# Mutating a nanobody against nucleoid-associated protein EDD63_11164

The starting design is a 126-residue nanobody that sits along a strand of its target, nucleoid-associated protein EDD63_11164 from Erysipelotrichaceae.

Target sequence: MDLNALMKQAQKMQKDMAKQENELKEKQYVSSVGGGVVEITMNGAFEVVSVFIKDEVLDQDNQGMIEELVQMAMNDVLKQATEEKEAAMASLTGGMKIPGM

Starting nanobody: QVQLQESGGGLVQAGGSLRLSCAASGRTDSIFLYGWYRQAPGKEREFVATITNGGATNYADSVKGRFTISRDNAKNTVYLQMNSLKPEDTAVYYCAANSPDDVSVVVGDEEAFNYWGQGTQVTVSS

A model of the two together, with the target as the first chain:
């Protein structure tokens, strides 16, 4: 492979990385906790897309339970989005190695 | 166990519309993600759309603005309204649902889904 081919390969990799980053930002992650009582959807740009709470539990006696489930669902979607972003970026860059390292 | 049954497929002229239905039965009370996938002959199955129990939707770029996913929780039924159909939309369309045991999933990822229907054929003629 000559130096011109290596330069064109690097340019393609940069374009592929930008496309991958945009696709990651649009991916969505959803967590449903408490048997469906709380559901949170988040995208790869770390924006909350939706929050759902079952109307059957909307009672002040349930406030503590709802708050715990929201915390759990939020932490779950944040963890999943973070891990997917890290895994995708590590795979694409190879950590200065051939992919898979 | 969850069972999914699609209906509403058929033959339609380009530019036409179809509405697919997916009836869910069994242990559906803990299902929080439904999706539509499609598979054209000789191609891999591809993502079309998803909807959460709370109504958040996600679409493949190729169908945005033309397809609308919706659900009726009381009937345990998911719909796919397909407008402005093109010949490239010709495929078998599958309804999919996550496991009742799941607590989080990646939306649009085929591995998020444990239950699949038998599929319904959509054919769009030129």
């Amino acid at each position: 492979m000559d130096l011109n081919a290596l330069m064109k390969q690097a340019q393609k990799m940069q374009k592929d990385m930008a496309k991958q980053e945009n696709e990651l930002k649009e991916k969505q992650y959803v967590s449903s906790v408490g048997g469906g009582v709380v559901e949170i959807t988040m995208n790869g740009a770390f924006e909350v897309v939706s929050v759902f709470i079952k109307d059957e539990v909307l009672d002040q006696d349930n406030q503590g339970m709802i708050e715990e489930l929201v915390q759990m669902a939020m932490n779950d979607v944040l963890k999943q989005a973070t891990e997917e972003k890290e895994a995708a970026m590590a795979s694409l860059t190879g950590g200065m190695k051939i992919p898979g390292m | 166990q969850v069972q999914l049954q699609e209906s509403g497929g058929g033959l339609v002229q380009a530019g036409g519309s179809l509405r697919l239905s997916c009836a869910a039965s069994g242990r559906t009370d803990s299902i929080f993600l439904y999706g539509w996938y499609r598979q054209a002959p000789g191609k891999e199955r591809e993502f079309v759309a998803t909807i959460t129990n709370g109504g958040a939707t996600n679409y493949a770029d190729s169908v945005k603005g033309r397809f609308t996913i919706s659900r009726d929780n009381a009937k345990n039924t998911v719909y796919l309204q397909m407008n402005s159909l093109k010949p490239e939309d010709t495929a078998v369309y599958y309804c999919a649902a996550n496991s009742p045991d799941d607590v989080s999933v990646v939306v649009g990822d085929e591995e998020a889904f444990n239950y699949w229907g038998q599929g319904t054929q959509v054919t769009v003629s030129s």

Numbering is sequential along each chain, with no antibody scheme. The binder's CDR3 loop pairs with the strand: V103, V105 and V107 form backbone hydrogen bonds with target S32, V30 and Q28. In CDR2, binder T52, N53 and G54 hydrogen-bond to target E39, while F32 in CDR1 rests against target V30 and S32.

All structures and outcomes here are computed predictions, not measurements. Each candidate is made from, and compared with, the working design, meaning the best so far.

## Candidate 1: T52Q, P100G, S104A

Q: Do T52Q, P100G and S104A make a better binder than the starting design?

A: Yes, predicted binding improves, and all three carry forward. The longer Q52 keeps the hydrogen bond to target E39 and adds one to T41. Binder S104 touched target S31, whereas A104 nestles against helix residues D76, V77 and Q80, which may suit its nonpolar methyl. Position 100 has no steady contact either way, and binder V103 loses its backbone bond. No single mutation can take the credit.

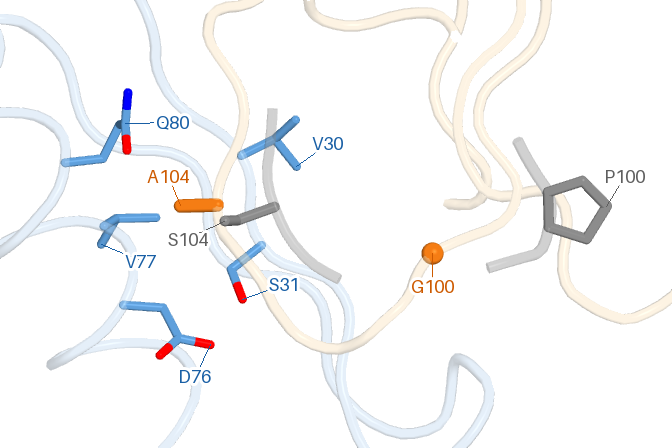
S104A and P100G near target S31, D76, V77 and Q80, with old side chains gray, new ones orange and target residues blue. These views use one predicted model apiece and draw its polar contacts as dashes; the text goes by what most predictions agree on, which may be fewer bonds.

## Candidate 2: Q52T, D102G

Q: What is the call on Q52T with D102G: keep, cut or indifferent?

A: Indifferent; predicted binding is about level, so the working design stays. T52 gives up the bond to target T41. Position 102 trades contact with target V33 for a backbone bond to S32, and binder D101 gains bonds to target G34 and G35. Gains and losses may cancel.

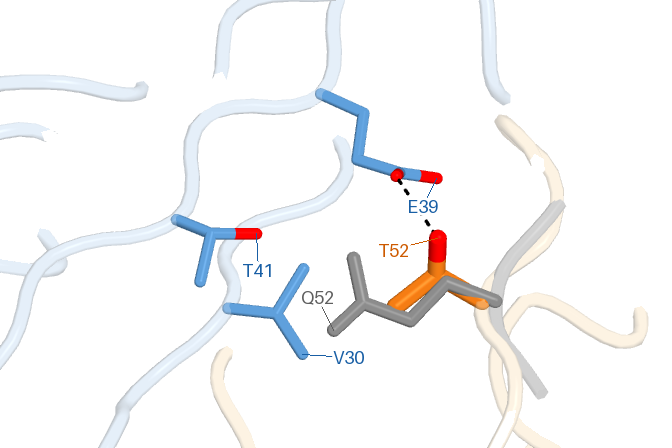
Q52T beside target V30, E39 and T41.

## Candidate 3: V106A

Q: How would binding shift with V106A?

A: It is predicted to strengthen, and A106 joins the working design. Alanine keeps valine's contact with target Y29 but lets go of E84. Binder D101 gains a bond to target G35, and binder V103 regains its bond to target S32. The smaller side chain may let CDR3 settle better along the strand.

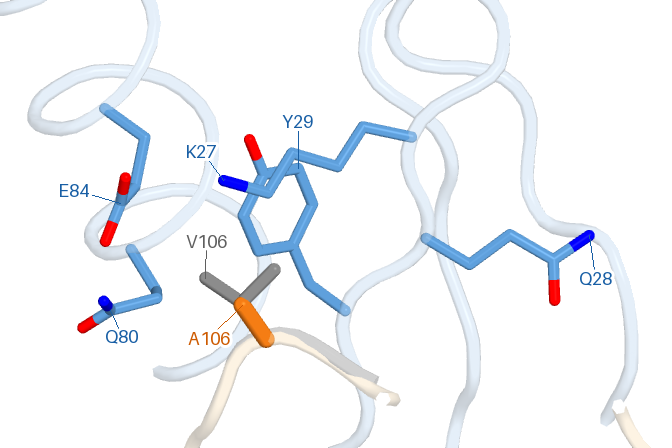
V106A near target Y29, Q80 and E84.

## Candidate 4: F32E, Q52Y, N58Q

Q: Do F32E, Q52Y and N58Q improve on the working design?

A: No, predicted binding is far poorer, with no reliable placement of the binder. Binder F32 and Q52 both lay against target V30, while N58 only grazed target Q28. Charge or bulk beside that valine may be unwelcome, but the cause is unresolved.

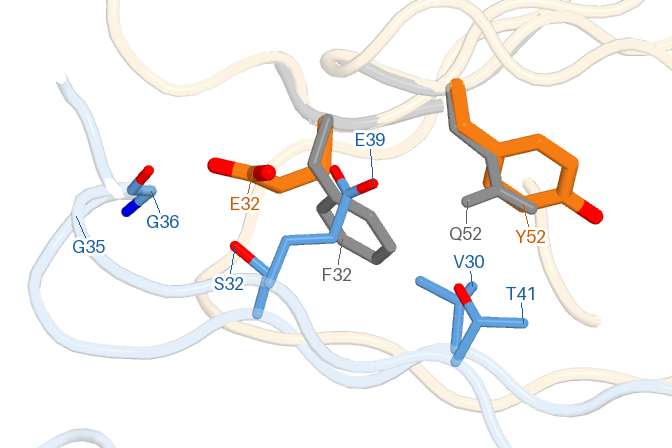
Q52Y and F32E laid onto the earlier design's pose, near target V30, S32, E39 and T41.

## Candidate 5: F32Y, G54T

Q: Keep, cut or indifferent for F32Y with G54T?

A: Cut; modelled binding worsens. Y32 retains phenylalanine's contacts with target V30 and S32. T54 reaches target F52, but binder positions 53 and 54 lose their backbone bonds to target E39. Glycine may permit a turn that branched threonine disturbs, though neither mutation is tested alone.

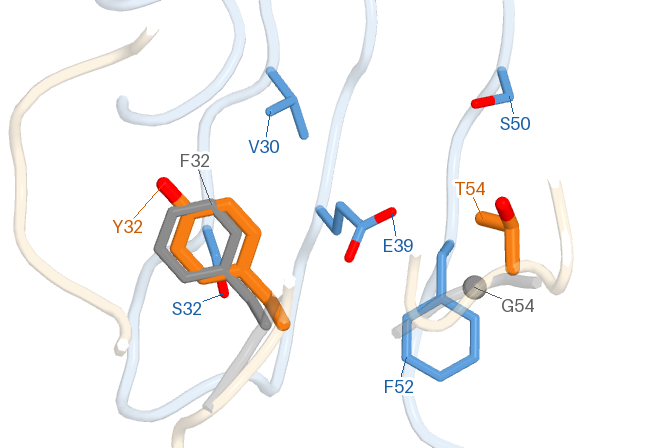
F32Y and G54T near target V30, S32, E39 and F52.

## Candidate 6: N53K, G54N, D102V

Q: What would N53K, G54N and D102V do to binding?

A: It is predicted to weaken greatly, and no dependable pose emerges. Binder N53 and G54 bonded to target E39, and binder D102 to target S32, all through their backbones. The replacements may upset the loop shapes those bonds need.

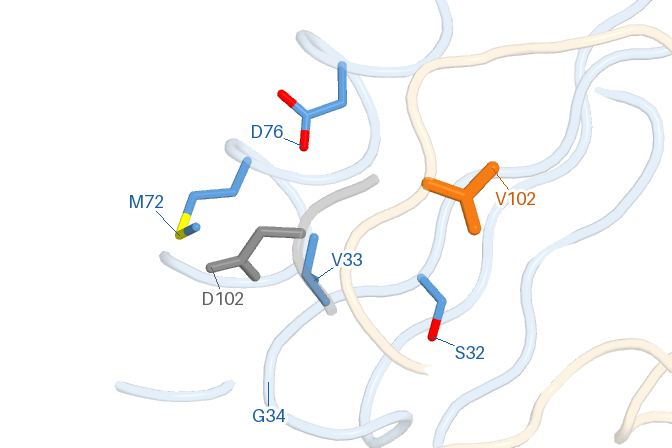
D102V laid onto the earlier design's pose, near target S32, V33, M72 and D76.

## Candidate 7: D101Q

Q: Is the D101Q version a better binder?

A: No, it is predicted to be poorer. D101 hydrogen-bonded to the backbone of target G34 and G35; Q101 finds no lasting contact, and binder V103 loses its strand bond. A short carboxylate probably suits the backbone NH groups of this glycine loop better than a longer, neutral amide.

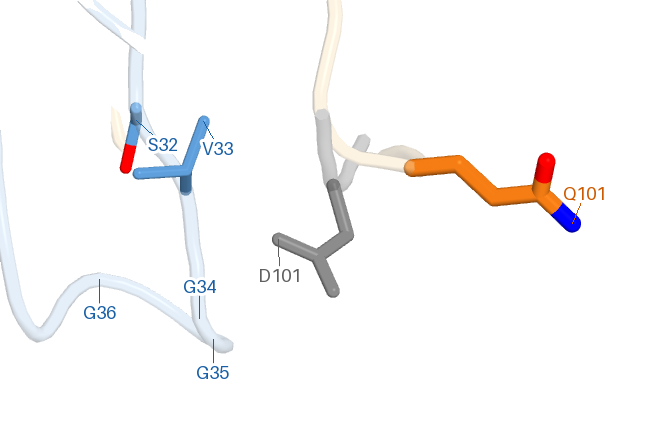
D101Q beside target V33, G34 and G35.

## Candidate 8: V103D, V105E

Q: Should V103D with V105E be kept or cut, or does it not matter?

A: Cut; computed binding worsens sharply, leaving the binder's position uncertain. The valines paired with the backbone of target S32 and V30. Valine favors an extended strand, and two acids may destabilize that pairing, especially near target D76.

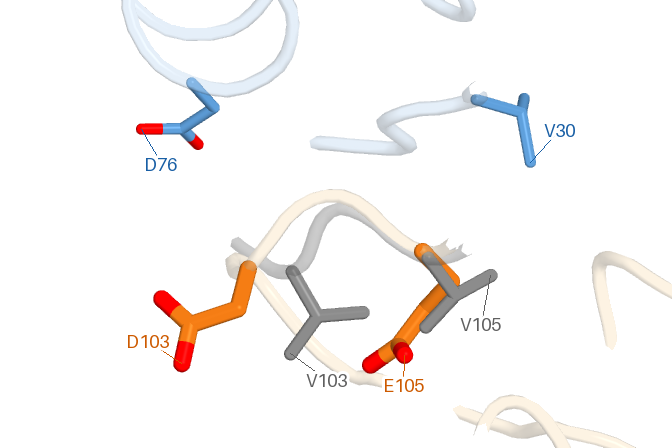
V105E and V103D with target V30 and D76.

## Candidate 9: D102E, A106F, V107Y

Q: How would binding respond to D102E, A106F and V107Y?

A: It is expected to fall steeply, and the complex cannot be modelled with confidence. Binder D102 and V107 bonded to the target strand, with A106 and V107 against target Y29. Two aromatic rings may crowd that spot, although E102 could contribute too.

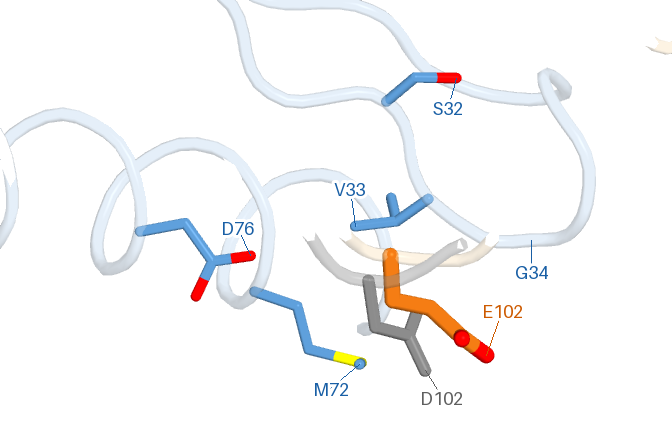
D102E with target S32, V33, M72 and D76.

## Candidate 10: Q52R, D102T, V103L

Q: Do Q52R, D102T and V103L give a better binder?

A: No, a far poorer one is predicted. R52 bonds to target Q28 in place of E39 and T41. T102 preserves its backbone bond to target S32, but L103 loses its own and only brushes target V30 and D76. Losing anchors in both loops may explain the drop.

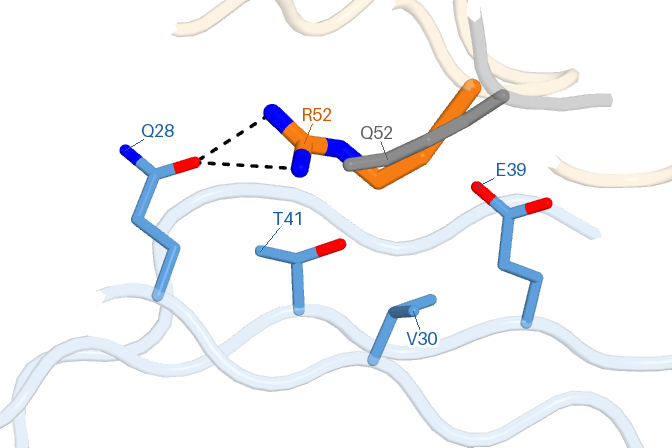
Q52R near target Q28, V30, E39 and T41.

## Candidate 11: G54E, D109E

Q: What is the verdict on G54E with D109E?

A: Cut; predicted binding worsens. E54 bonds to target S50 but brings negative charge beside target E39, which loses its earlier bonds to binder positions 52 to 54 and gains only a different one to N53. E109 keeps aspartate's salt bridge to target K27 while lying near E84. Repulsion is a plausible cause.

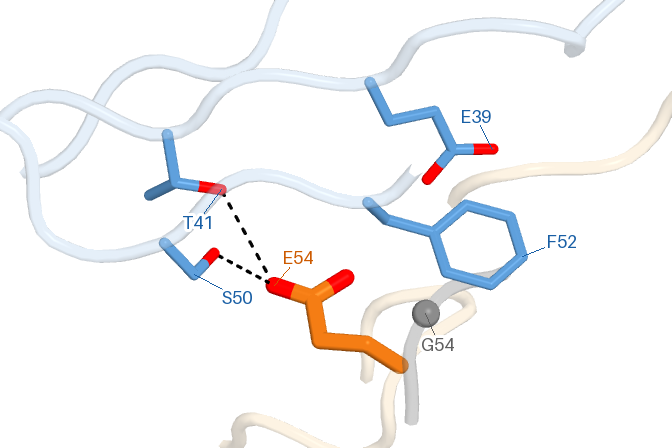
G54E near target E39, S50 and F52.

## Candidate 12: N58I, D101Y

Q: How would binding shift with N58I and D101Y?

A: It is predicted to weaken. I58 touches target Q28 more fully, and Y101 lies against target S32, G35 and G36. However, aspartate's bonds to the glycine loop vanish, and binder Q52 and V103 each lose a bond. The added packing apparently cannot compensate.

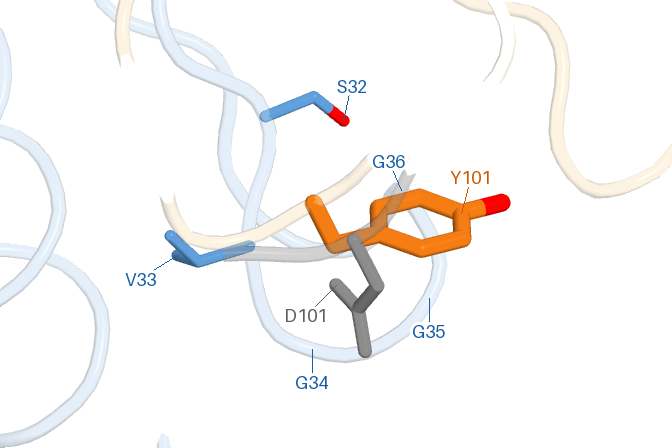
D101Y beside target S32, G34, G35 and G36.

## Candidate 13: V105K

Q: Does V105K outdo the working design?

A: No, modelled binding is poorer. K105 touches target Y29 and forms a salt bridge with E84, but approaches the target's positive K27. Binder positions 103 and 105 both lose their backbone bonds, suggesting that strand pairing is worth more than the new bridge.

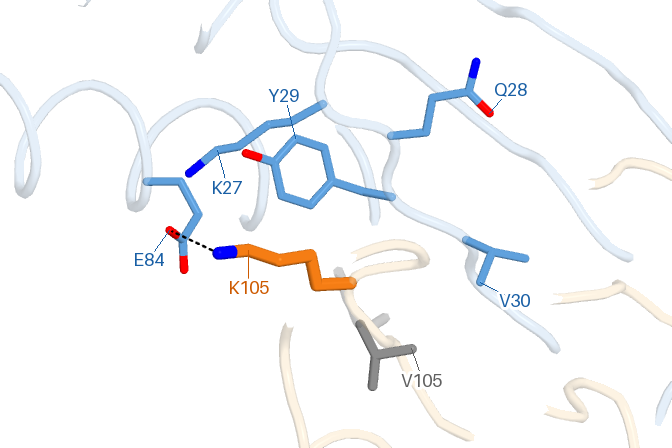
V105K near target K27, Y29, V30 and E84.

## Candidate 14: A104H

Q: Keep, cut or indifferent for A104H?

A: Cut; computed binding worsens. Alanine fitted against target S31, D76 and Q80, whereas histidine merely skims them, and binder D101 loses its bond to target G35. The space between strand and helix seems too tight for a ring.

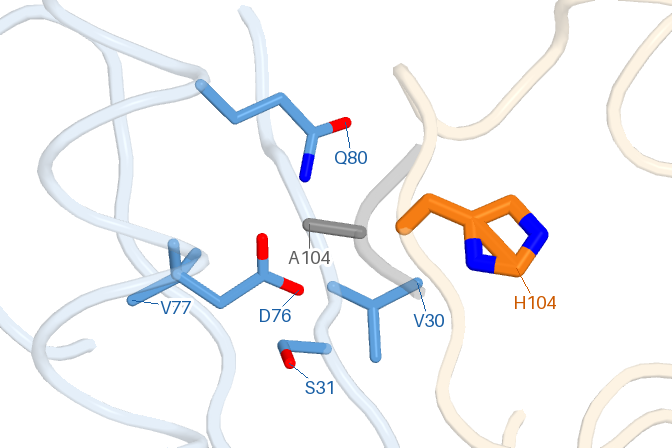
A104H near target S31, D76 and Q80.

## Candidate 15: D101P

Q: What would D101P do to binding?

A: It is expected to weaken. Proline cannot reproduce aspartate's bonds to target G34 and G35, and binder D102 and V103 lose theirs to target S32. Its rigid ring may also bend the neighbouring backbone out of line.

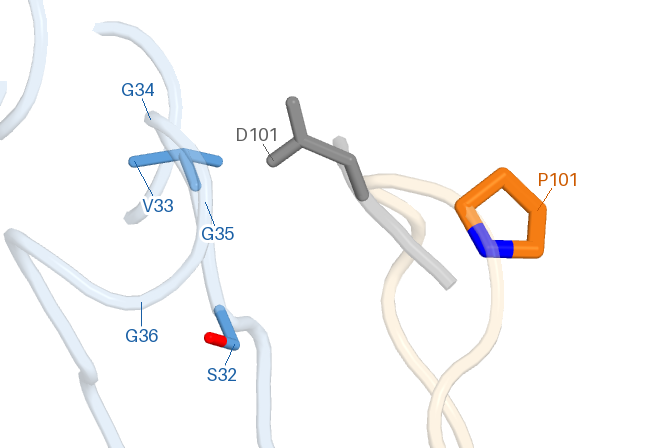
D101P beside target S32, G34 and G35.

## Candidate 16: F32R, G54A

Q: Is the binder better with F32R and G54A?

A: No, predicted binding is far poorer, without a trustworthy pose. Binder F32 covered target V30 and S32, and G54 bonded to target E39. Arginine may suit that patch badly, or alanine may strain the CDR2 turn; the effects cannot be separated.

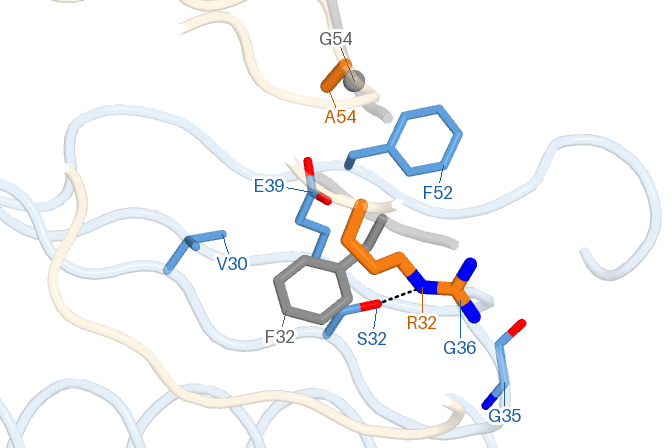
F32R and G54A with target V30, S32, E39 and F52.

## Candidate 17: A104S, V105N, D109K

Q: What is the call on A104S, V105N and D109K?

A: Cut; predicted binding worsens greatly, and no clear binding arrangement appears. Binder A104 sat against the target helix, V105 paired with target V30, and D109 formed a salt bridge with target K27. Added polarity and a reversed charge could undermine all three.

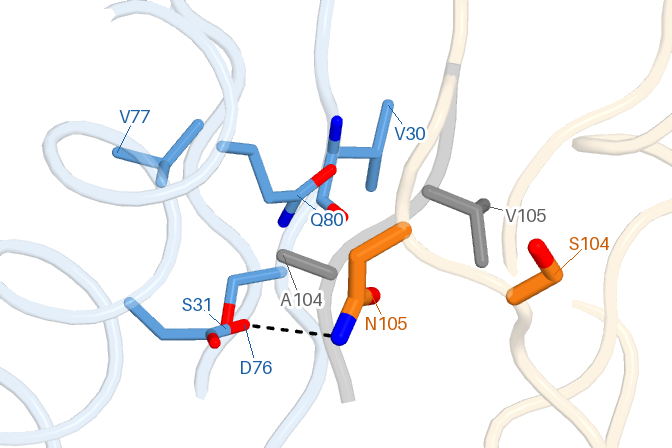
V105N and A104S with target V30, S31, D76 and Q80.

## Candidate 18: D102H

Q: How would binding respond to D102H?

A: It is predicted to strengthen, and H102 carries forward. Histidine retains the backbone bond to target S32, adds packing against V33 and M72, and hydrogen-bonds to D76, although binder V103 loses its strand bond. A ring that can donate a hydrogen bond probably suits this partly nonpolar, partly acidic patch better than aspartate.

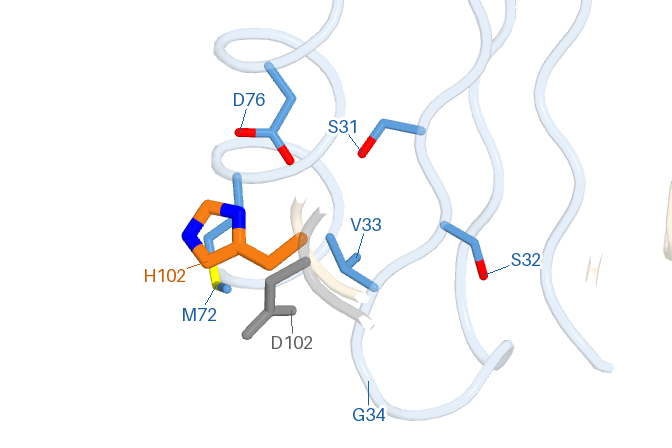
D102H near target S32, V33, M72 and D76.

## Candidate 19: S30G, A112S

Q: Keep, cut or indifferent for S30G with A112S?

A: Keep; predicted binding improves, and both enter the working design. Neither position steadily touches the target before or after, so direct contacts do not explain the gain. Elsewhere, binder V103 and A104 recover contacts with target S32 and S31 respectively, while binder H102 leaves target V33.

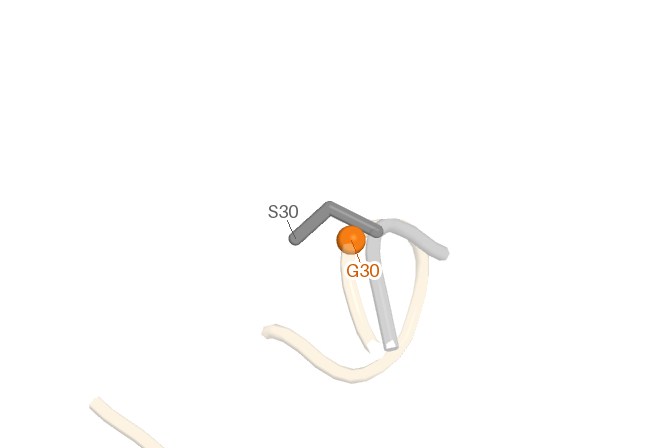
S30G, with no target residue close enough to be drawn.

## The resulting design

Candidate 19 is the best overall and is predicted to bind far better than the start, with a confidently modelled interface. It carries S30G, T52Q, P100G, D102H, S104A, V106A and A112S.

Final nanobody: QVQLQESGGGLVQAGGSLRLSCAASGRTDGIFLYGWYRQAPGKEREFVATIQNGGATNYADSVKGRFTISRDNAKNTVYLQMNSLKPEDTAVYYCAANSGDHVAVAVGDEESFNYWGQGTQVTVSS

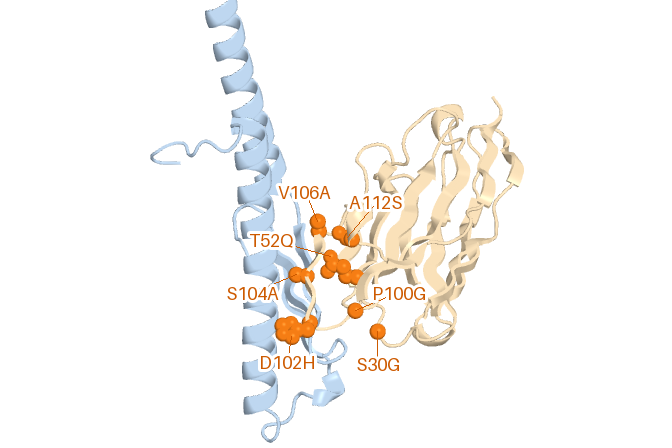
The whole final complex, with the target pale blue, the binder pale orange and side chains that differ from the start as orange spheres.

## What this target wants from a binder

The predictions favor a CDR3 whose backbone pairs with target Q28, V30 and S32, with valines at binder positions 103, 105 and 107 and small alanines between them. They also favor aspartate at 101 for the target's G34 and G35 backbone, and histidine at 102 for target M72 and D76. Single mutations support D101, H102, A104, V105 and A106.

Evidence elsewhere comes from combined mutations. The favored designs keep binder F32 on target V30, a neutral polar glutamine or threonine at 52 with N53 and G54 around target E39, and an acid at 109 facing target K27.

The predictions argue against bulk at binder position 104, lysine at 105 and replacing D101. Less certainly, they discourage charge at 32 or 103, large residues at 52, 106 or 107, and any side chain at 54. New contacts tend not to pay when they cost several existing hydrogen bonds.